# Variants of a minibinder against GTP cyclohydrolase I

The target was GTP cyclohydrolase I from Acidobacteriota.

Target sequence: MAFDTARAAAAVGELLRAFGADAASPELAETPQRVADFWAERLSGYGQDPSQELQPLPGVLAPCPVILDRVPFVSTCEHHLAPFEGFATIGYLPGEGGTVGLSKLVRVVQGYANRLQVQERLTHQIAQALETHLRPAAWGVKLVAVHTCMSHRGPKTPQVPVTTQVLGGQWLTQPPASFQA

Starting binder sequence: GRKERYTLYIPEELMTAAEFEAHIERMLAERPTIVPGTEPEVEYRREPYGDDGWIYFIADIIYLSPADPARAARN

Backbone model:
Amino acid sequence: MAFDTARAAAAVGELLRAFGADAASPELAETPQRVADFWAERLSGYGQDPSQELQPLPGVLAPCPVILDRVPFVSTCEHHLAPFEGFATIGYLPGEGGTVGLSKLVRVVQGYANRLQVQERLTHQIAQALETHLRPAAWGVKLVAVHTCMSHRGPKTPQVPVTTQVLGGQWLTQPPASFQA
Amino acid sequence: GRKERYTLYIPEELMTAAEFEAHIERMLAERPTIVPGTEPEVEYRREPYGDDGWIYFIADIIYLSPADPARAARN
Repeated sequence: MAFDTARAAAAVGELLRAFGADAASPELAETPQRVADFWAERLSGYGQDPSQELQPLPGVLAPCPVILDRVPFVSTCEHHLAPFEGFATIGYLPGEGGTVGLSKLVRVVQGYANRLQVQERLTHQIAQALETHLRPAAWGVKLVAVHTCMSHRGPKTPQVPVTTQVLGGQWLTQPPASFQA
Repeated sequence: GRKERYTLYIPEELMTAAEFEAHIERMLAERPTIVPGTEPEVEYRREPYGDDGWIYFIADIIYLSPADPARAARN
């Protein structure tokens, strides 16, 4: 979907003026459009359903775990529009639904991350997409990220990494090393 | 039914048990992988781990899913 970046740029200009910044100055004249273009990229996950990348084919061989570690991501906290960023671990044990290419797992992570988010919801949405579209015997999603808004809020919270994890199916009793503490 | 575990590892000062439980309830209310009209079973716990001041919040969730083989076979 095409965003109305001209409208977004105008709103940013008003925001800057509301706080006394000279949006017409040479230093800031291009800032509203640059912000609009930046956010159009950061919010591109609203343009289509990221889970549509998960179009599996049935497997015919004995299944092996599929796990990608340390997939980088950046997302935007819905509370203050501040970034949080880190790494995702994502995987599944194939079941009835079959398998999907590794790049599709990366795209699912990035697609949901390119929305306004909270880390808990981002983790859950990725896990739910795996469960729904791959119908796996087991699945897991772990996000480890630092939050810019937390470093501005707490007296003892510089760069505090937060971990969220969903683990499901057969991996609940014997989790792979990638999903252990 | 299907089973899932949600884990959050965070400094204790940044999250209360009530806040964690509210987050889980919101996620479950929006979850299309739970059969409409059914209620998931959730058990919550807290576990200190390793470092002073950090804590695990854990939700173990048991739910009925449309992908459940028994339910899928009826359709």

All structures and changes in binding described here were predicted by computation, and none was observed experimentally.

1. The round began with R31→I in the binder's first helix, where arginine lay against target H124 and formed a salt bridge with target E131. The variant ranked lower than the starting design. It could not be placed reliably on the target, but losing the charge needed for that salt bridge may have contributed.

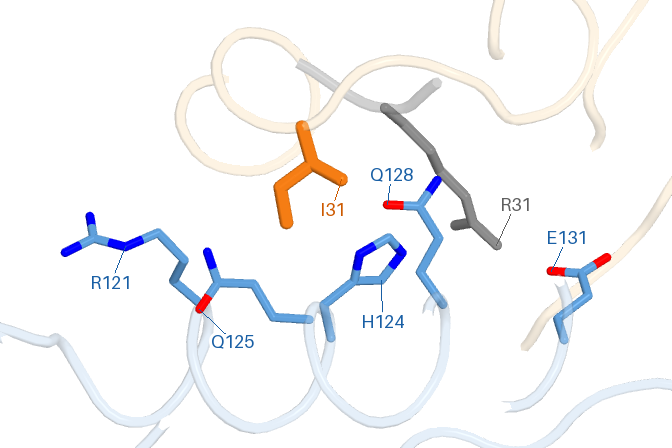
R31→I beside target R121, H124, Q125, Q128 and E131, with the old side chain gray, the new one orange and target residues blue. Dashes in these pictures mark polar contacts in a single prediction; the text counts only contacts that most of the models share.

2. R2→Y replaced a first-strand arginine that paired with target E131, hydrogen-bonded to the backbone of target P136 and rested on target W139. The change was predicted to destabilize the complex greatly. No dependable binding arrangement emerged, possibly because tyrosine could not reproduce arginine's combination of charge, reach and hydrogen bonding.

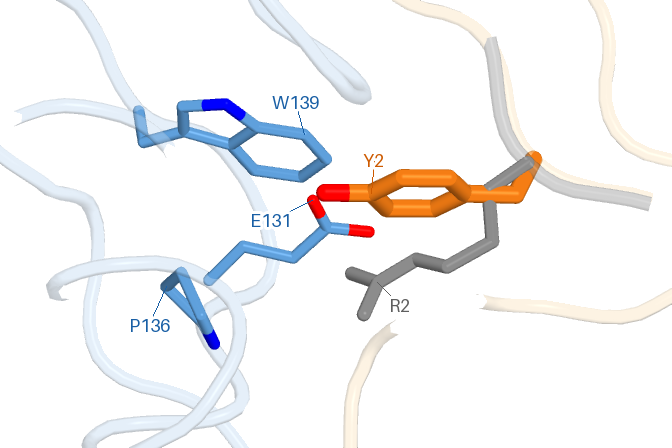
R2→Y, overlaid on the earlier design's pose, with target E131, P136 and W139.

3. R5→V altered a first-strand residue whose backbone hydrogen-bonded to that of target L167. The variant ranked far worse, and its position on the target was uncertain. Valine can make the same backbone bond, so that contact alone did not explain the result.

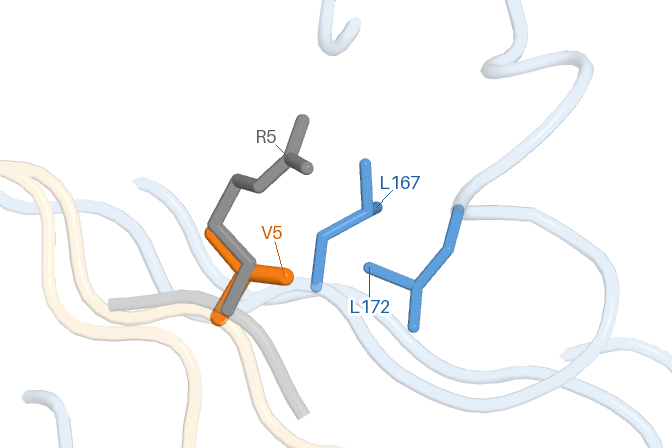
R5→V, overlaid on the earlier design's pose, with target L167 and L172.

4. T33→Y enlarged a loop residue that hydrogen-bonded to target E131 and touched both it and target T132. The ranking was essentially unchanged, and the starting design was retained. Tyrosine lay against target Q128 and T132, while binder R31 lost its salt bridge and gained a hydrogen bond to target H124. Gains and losses may have cancelled.

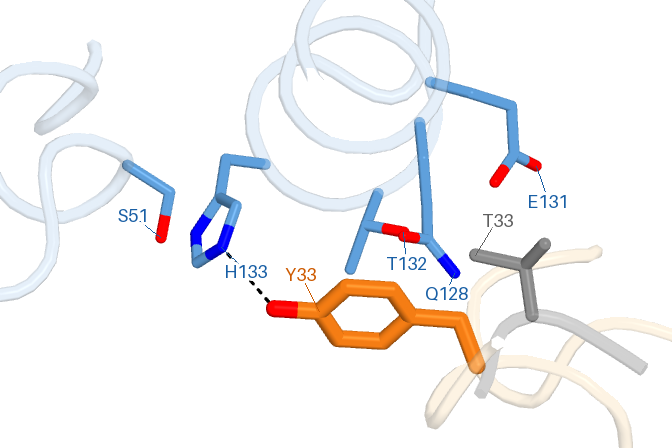
T33→Y near target S51, Q128, E131, T132 and H133.

5. M27→Q put a polar side chain in the first helix, where methionine contacted target H124. The modelled interaction stayed about as strong, and the change was not kept. Glutamine also reached target H124, suggesting that a neutral side chain of similar length could serve here.

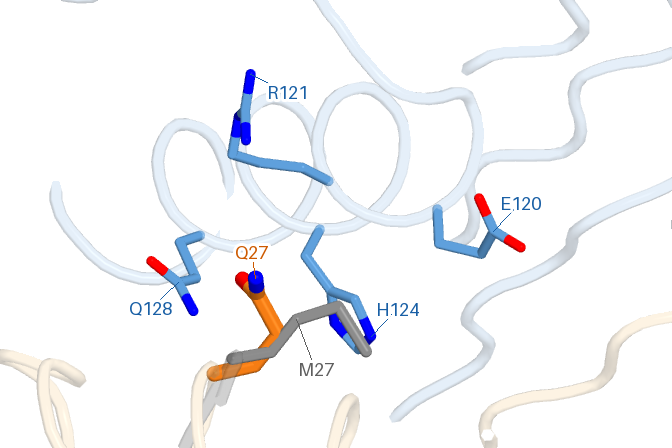
M27→Q near target E120, R121, H124 and Q128.

6. I10→M exchanged a branched first-strand residue, seated against target V162, for a more flexible one. By the model, this variant was less likely to bind. Methionine made no persistent target contact, binder L14 left target M150, and binder E4 lost its hydrogen bond to target W139.

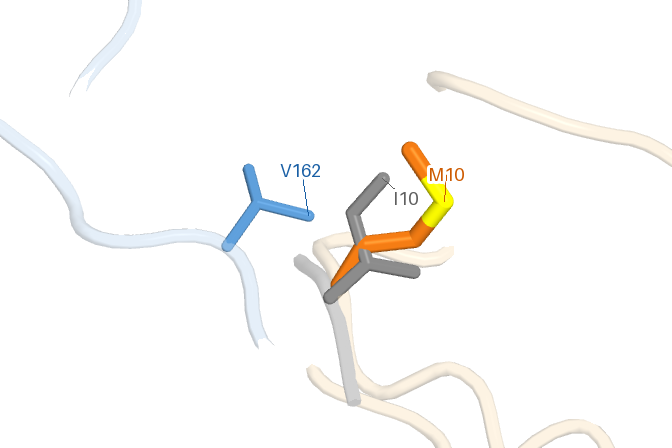
I10→M beside target V162.

7. I10→K introduced a positive charge at the same contact with target V162. This variant ranked about level with the starting design and was not kept. Lysine also lacked a persistent contact, so separation from target V162 could not by itself explain the methionine result. Binder L14 stayed on target M150 this time, which may have mattered.

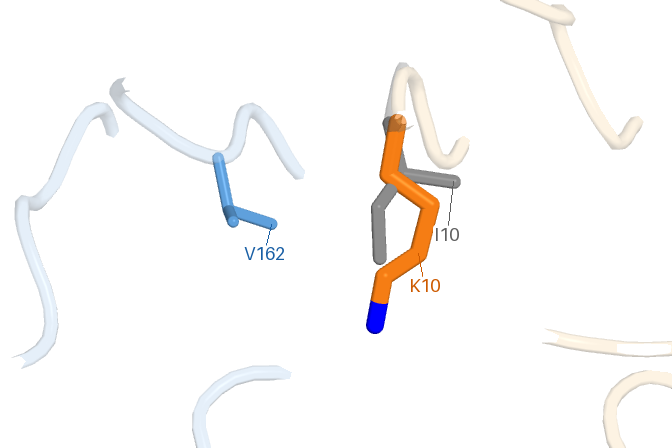
I10→K beside target V162.

8. Y9→Q removed an aromatic ring from a first-strand position that paired, backbone to backbone, with target T163. The modelled interaction became weaker, and no reliable placement was obtained. The backbone bond did not require tyrosine, although its greater preference for strand conformations might have supported the pairing.

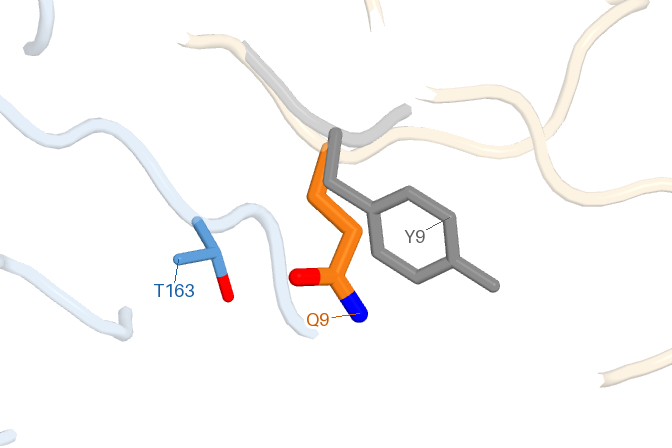
Y9→Q beside target T163.

9. E4→F replaced a first-strand glutamate that hydrogen-bonded to target W139, touched target V166 and sat near the like charge of target E131. The change was predicted to stabilize the complex, making this the best design so far. Phenylalanine nestled against target W139 and V166. Its ring probably suited these nonpolar neighbours while also removing charge repulsion, although the two effects were not separated.

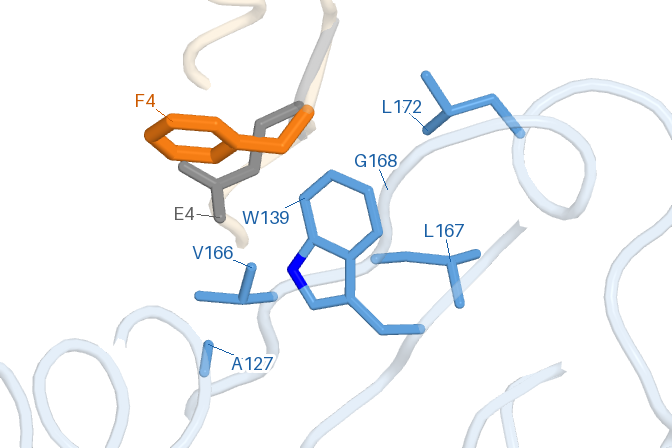
E4→F among target A127, W139, V166, L167, G168 and L172.

10. Y56→R, made on the design carrying F4, changed a third-strand residue that only grazed target A181. The ranking hardly moved, and tyrosine was retained. Arginine found no lasting partner on the target, consistent with a peripheral position.

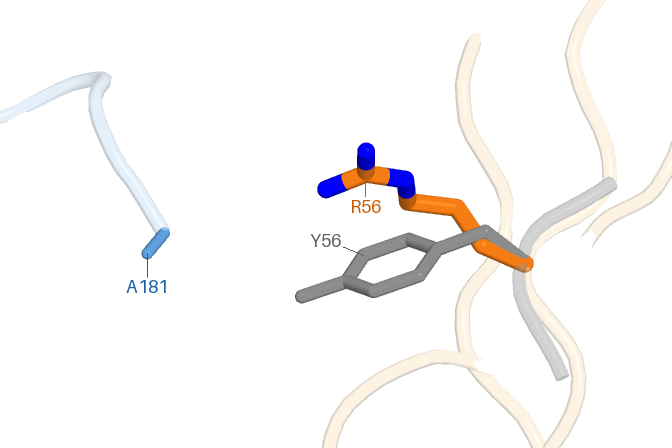
Y56→R near target A181.

11. W54→R replaced a loop tryptophan that rested on target V160 and P161. The variant ranked higher and became the best design so far. Arginine kept only the contact with target V160, and the binder shifted. Binder F4 gained packing against target H124 and A127, as did binder R2 against target E131. Meanwhile, binder K3, I10 and H23 lost contacts with target G169, V162 and E120, respectively. The benefit may have come from this repositioning more than from any bond made by arginine.

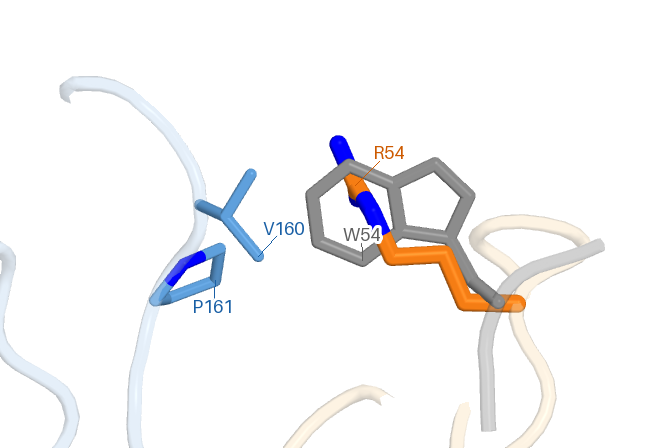
W54→R with target V160 and P161, the old binder overlaid on the new pose.

12. K3→P, made with F4 and R54 in place, altered a first-strand lysine that merely brushed target W139, L167, G168, G169 and L172. Predicted stability was about the same, and the change was not kept. Proline lay against target L172. It may have been tolerated, despite lacking a backbone NH, because this position's backbone bond to target G169 was already gone.

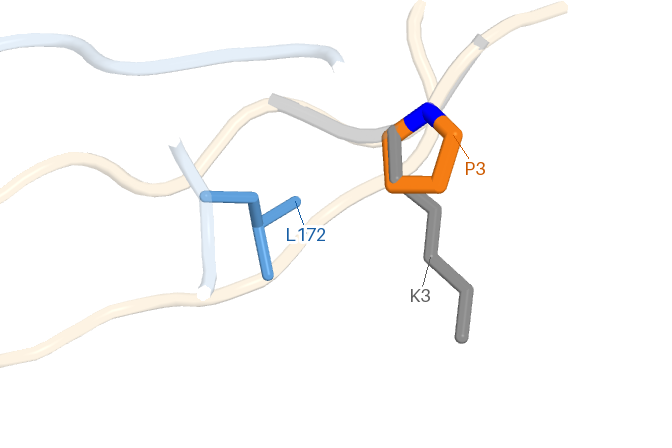
K3→P beside target L172.

13. K3→R preserved the charge of the same lysine, which skimmed the target around L172. The variant ranked alongside the best design so far without replacing it. Arginine made the same glancing contacts, again suggesting that this side chain contributed little.

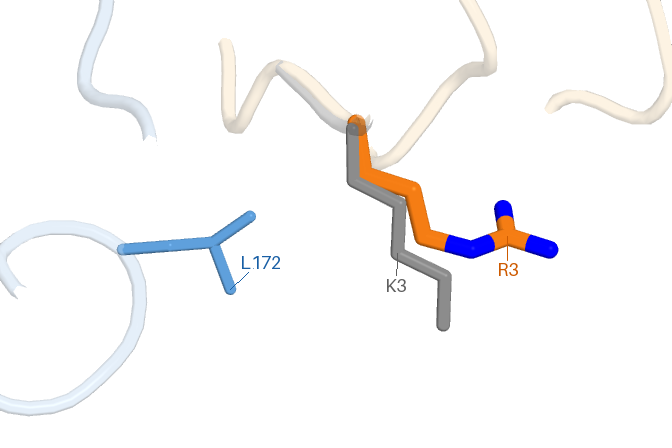
K3→R beside target L172.

14. E19→N neutralized a first-helix residue with no sustained target contact. By the model, binding was about equally likely, and glutamate was retained. Asparagine did not engage the target either, which probably explained the indifference.

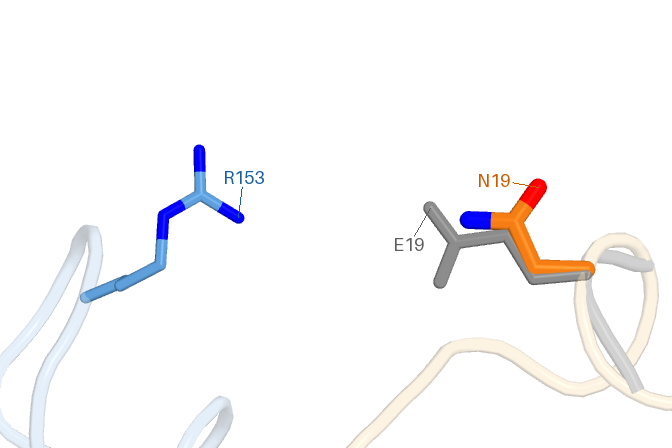
E19→N with target R153.

15. P32→L changed a loop proline that had touched target Q128 in the starting design but no longer had a regular partner. The modelled interaction grew stronger, and the change was carried forward. Leucine packed against target H124, as did binder Y6, while binder R31 gained contact with target V118 and a salt bridge with target E120. A larger nonpolar side chain and a less constrained backbone may both have helped the loop settle against the target helix.

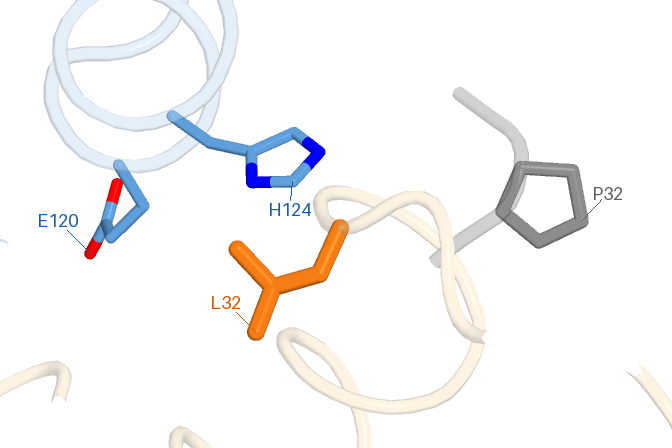
P32→L with target E120 and H124, the old binder overlaid on the new pose.

16. M27→R placed a positive charge where methionine now lay against target E120. The variant ranked worse than the best design so far. Arginine formed no salt bridge with that glutamate and only grazed target H79. Binder Y6 lost its hydrogen bond to the backbone of target E120 and its packing against target T123 and H124. The packing was the likelier cost, because the same hydrogen bond had disappeared without penalty in rounds 13 and 14.

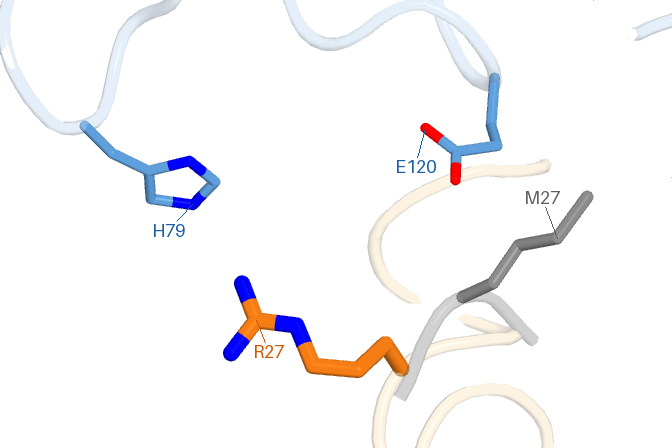
M27→R near target H79 and E120.

The best design overall combined E4→F + P32→L + W54→R. It ranked far better than the starting design, and its interface was predicted with confidence.

Final binder sequence: GRKFRYTLYIPEELMTAAEFEAHIERMLAERLTIVPGTEPEVEYRREPYGDDGRIYFIADIIYLSPADPARAARN

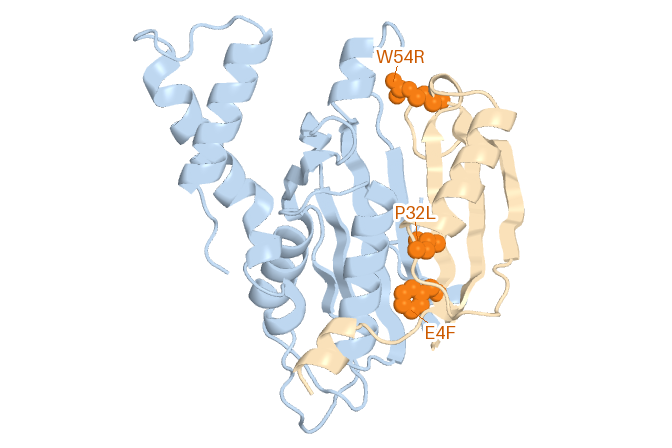
The final complex, with the target pale blue, the binder pale orange and the side chains that differ from the start as orange spheres.

The predictions favored a binder whose first strand paired with a target strand, through backbone bonds from binder R5, T7 and Y9 to target L167, Q165 and T163. Aromatic side chains packed between that target strand and the neighbouring helix, with binder F4 against target A127, W139 and V166, and binder Y6 against target T123, H124 and T164. Arginines at binder positions 2 and 31 complemented target E131 and E120, and a nonpolar leucine at position 32 met target H124. Arginine was preferred to tryptophan at binder position 54, perhaps indirectly, whereas positions 3, 19, 33 and 56 tolerated the changes tried.

On the binder, the predictions disfavored an acidic residue at position 4, proline at 32, arginine at 27 and methionine at 10. They also favored keeping R2, R5, Y9 and R31 over the replacements tried, even where the residue's initial contact ran only through its backbone.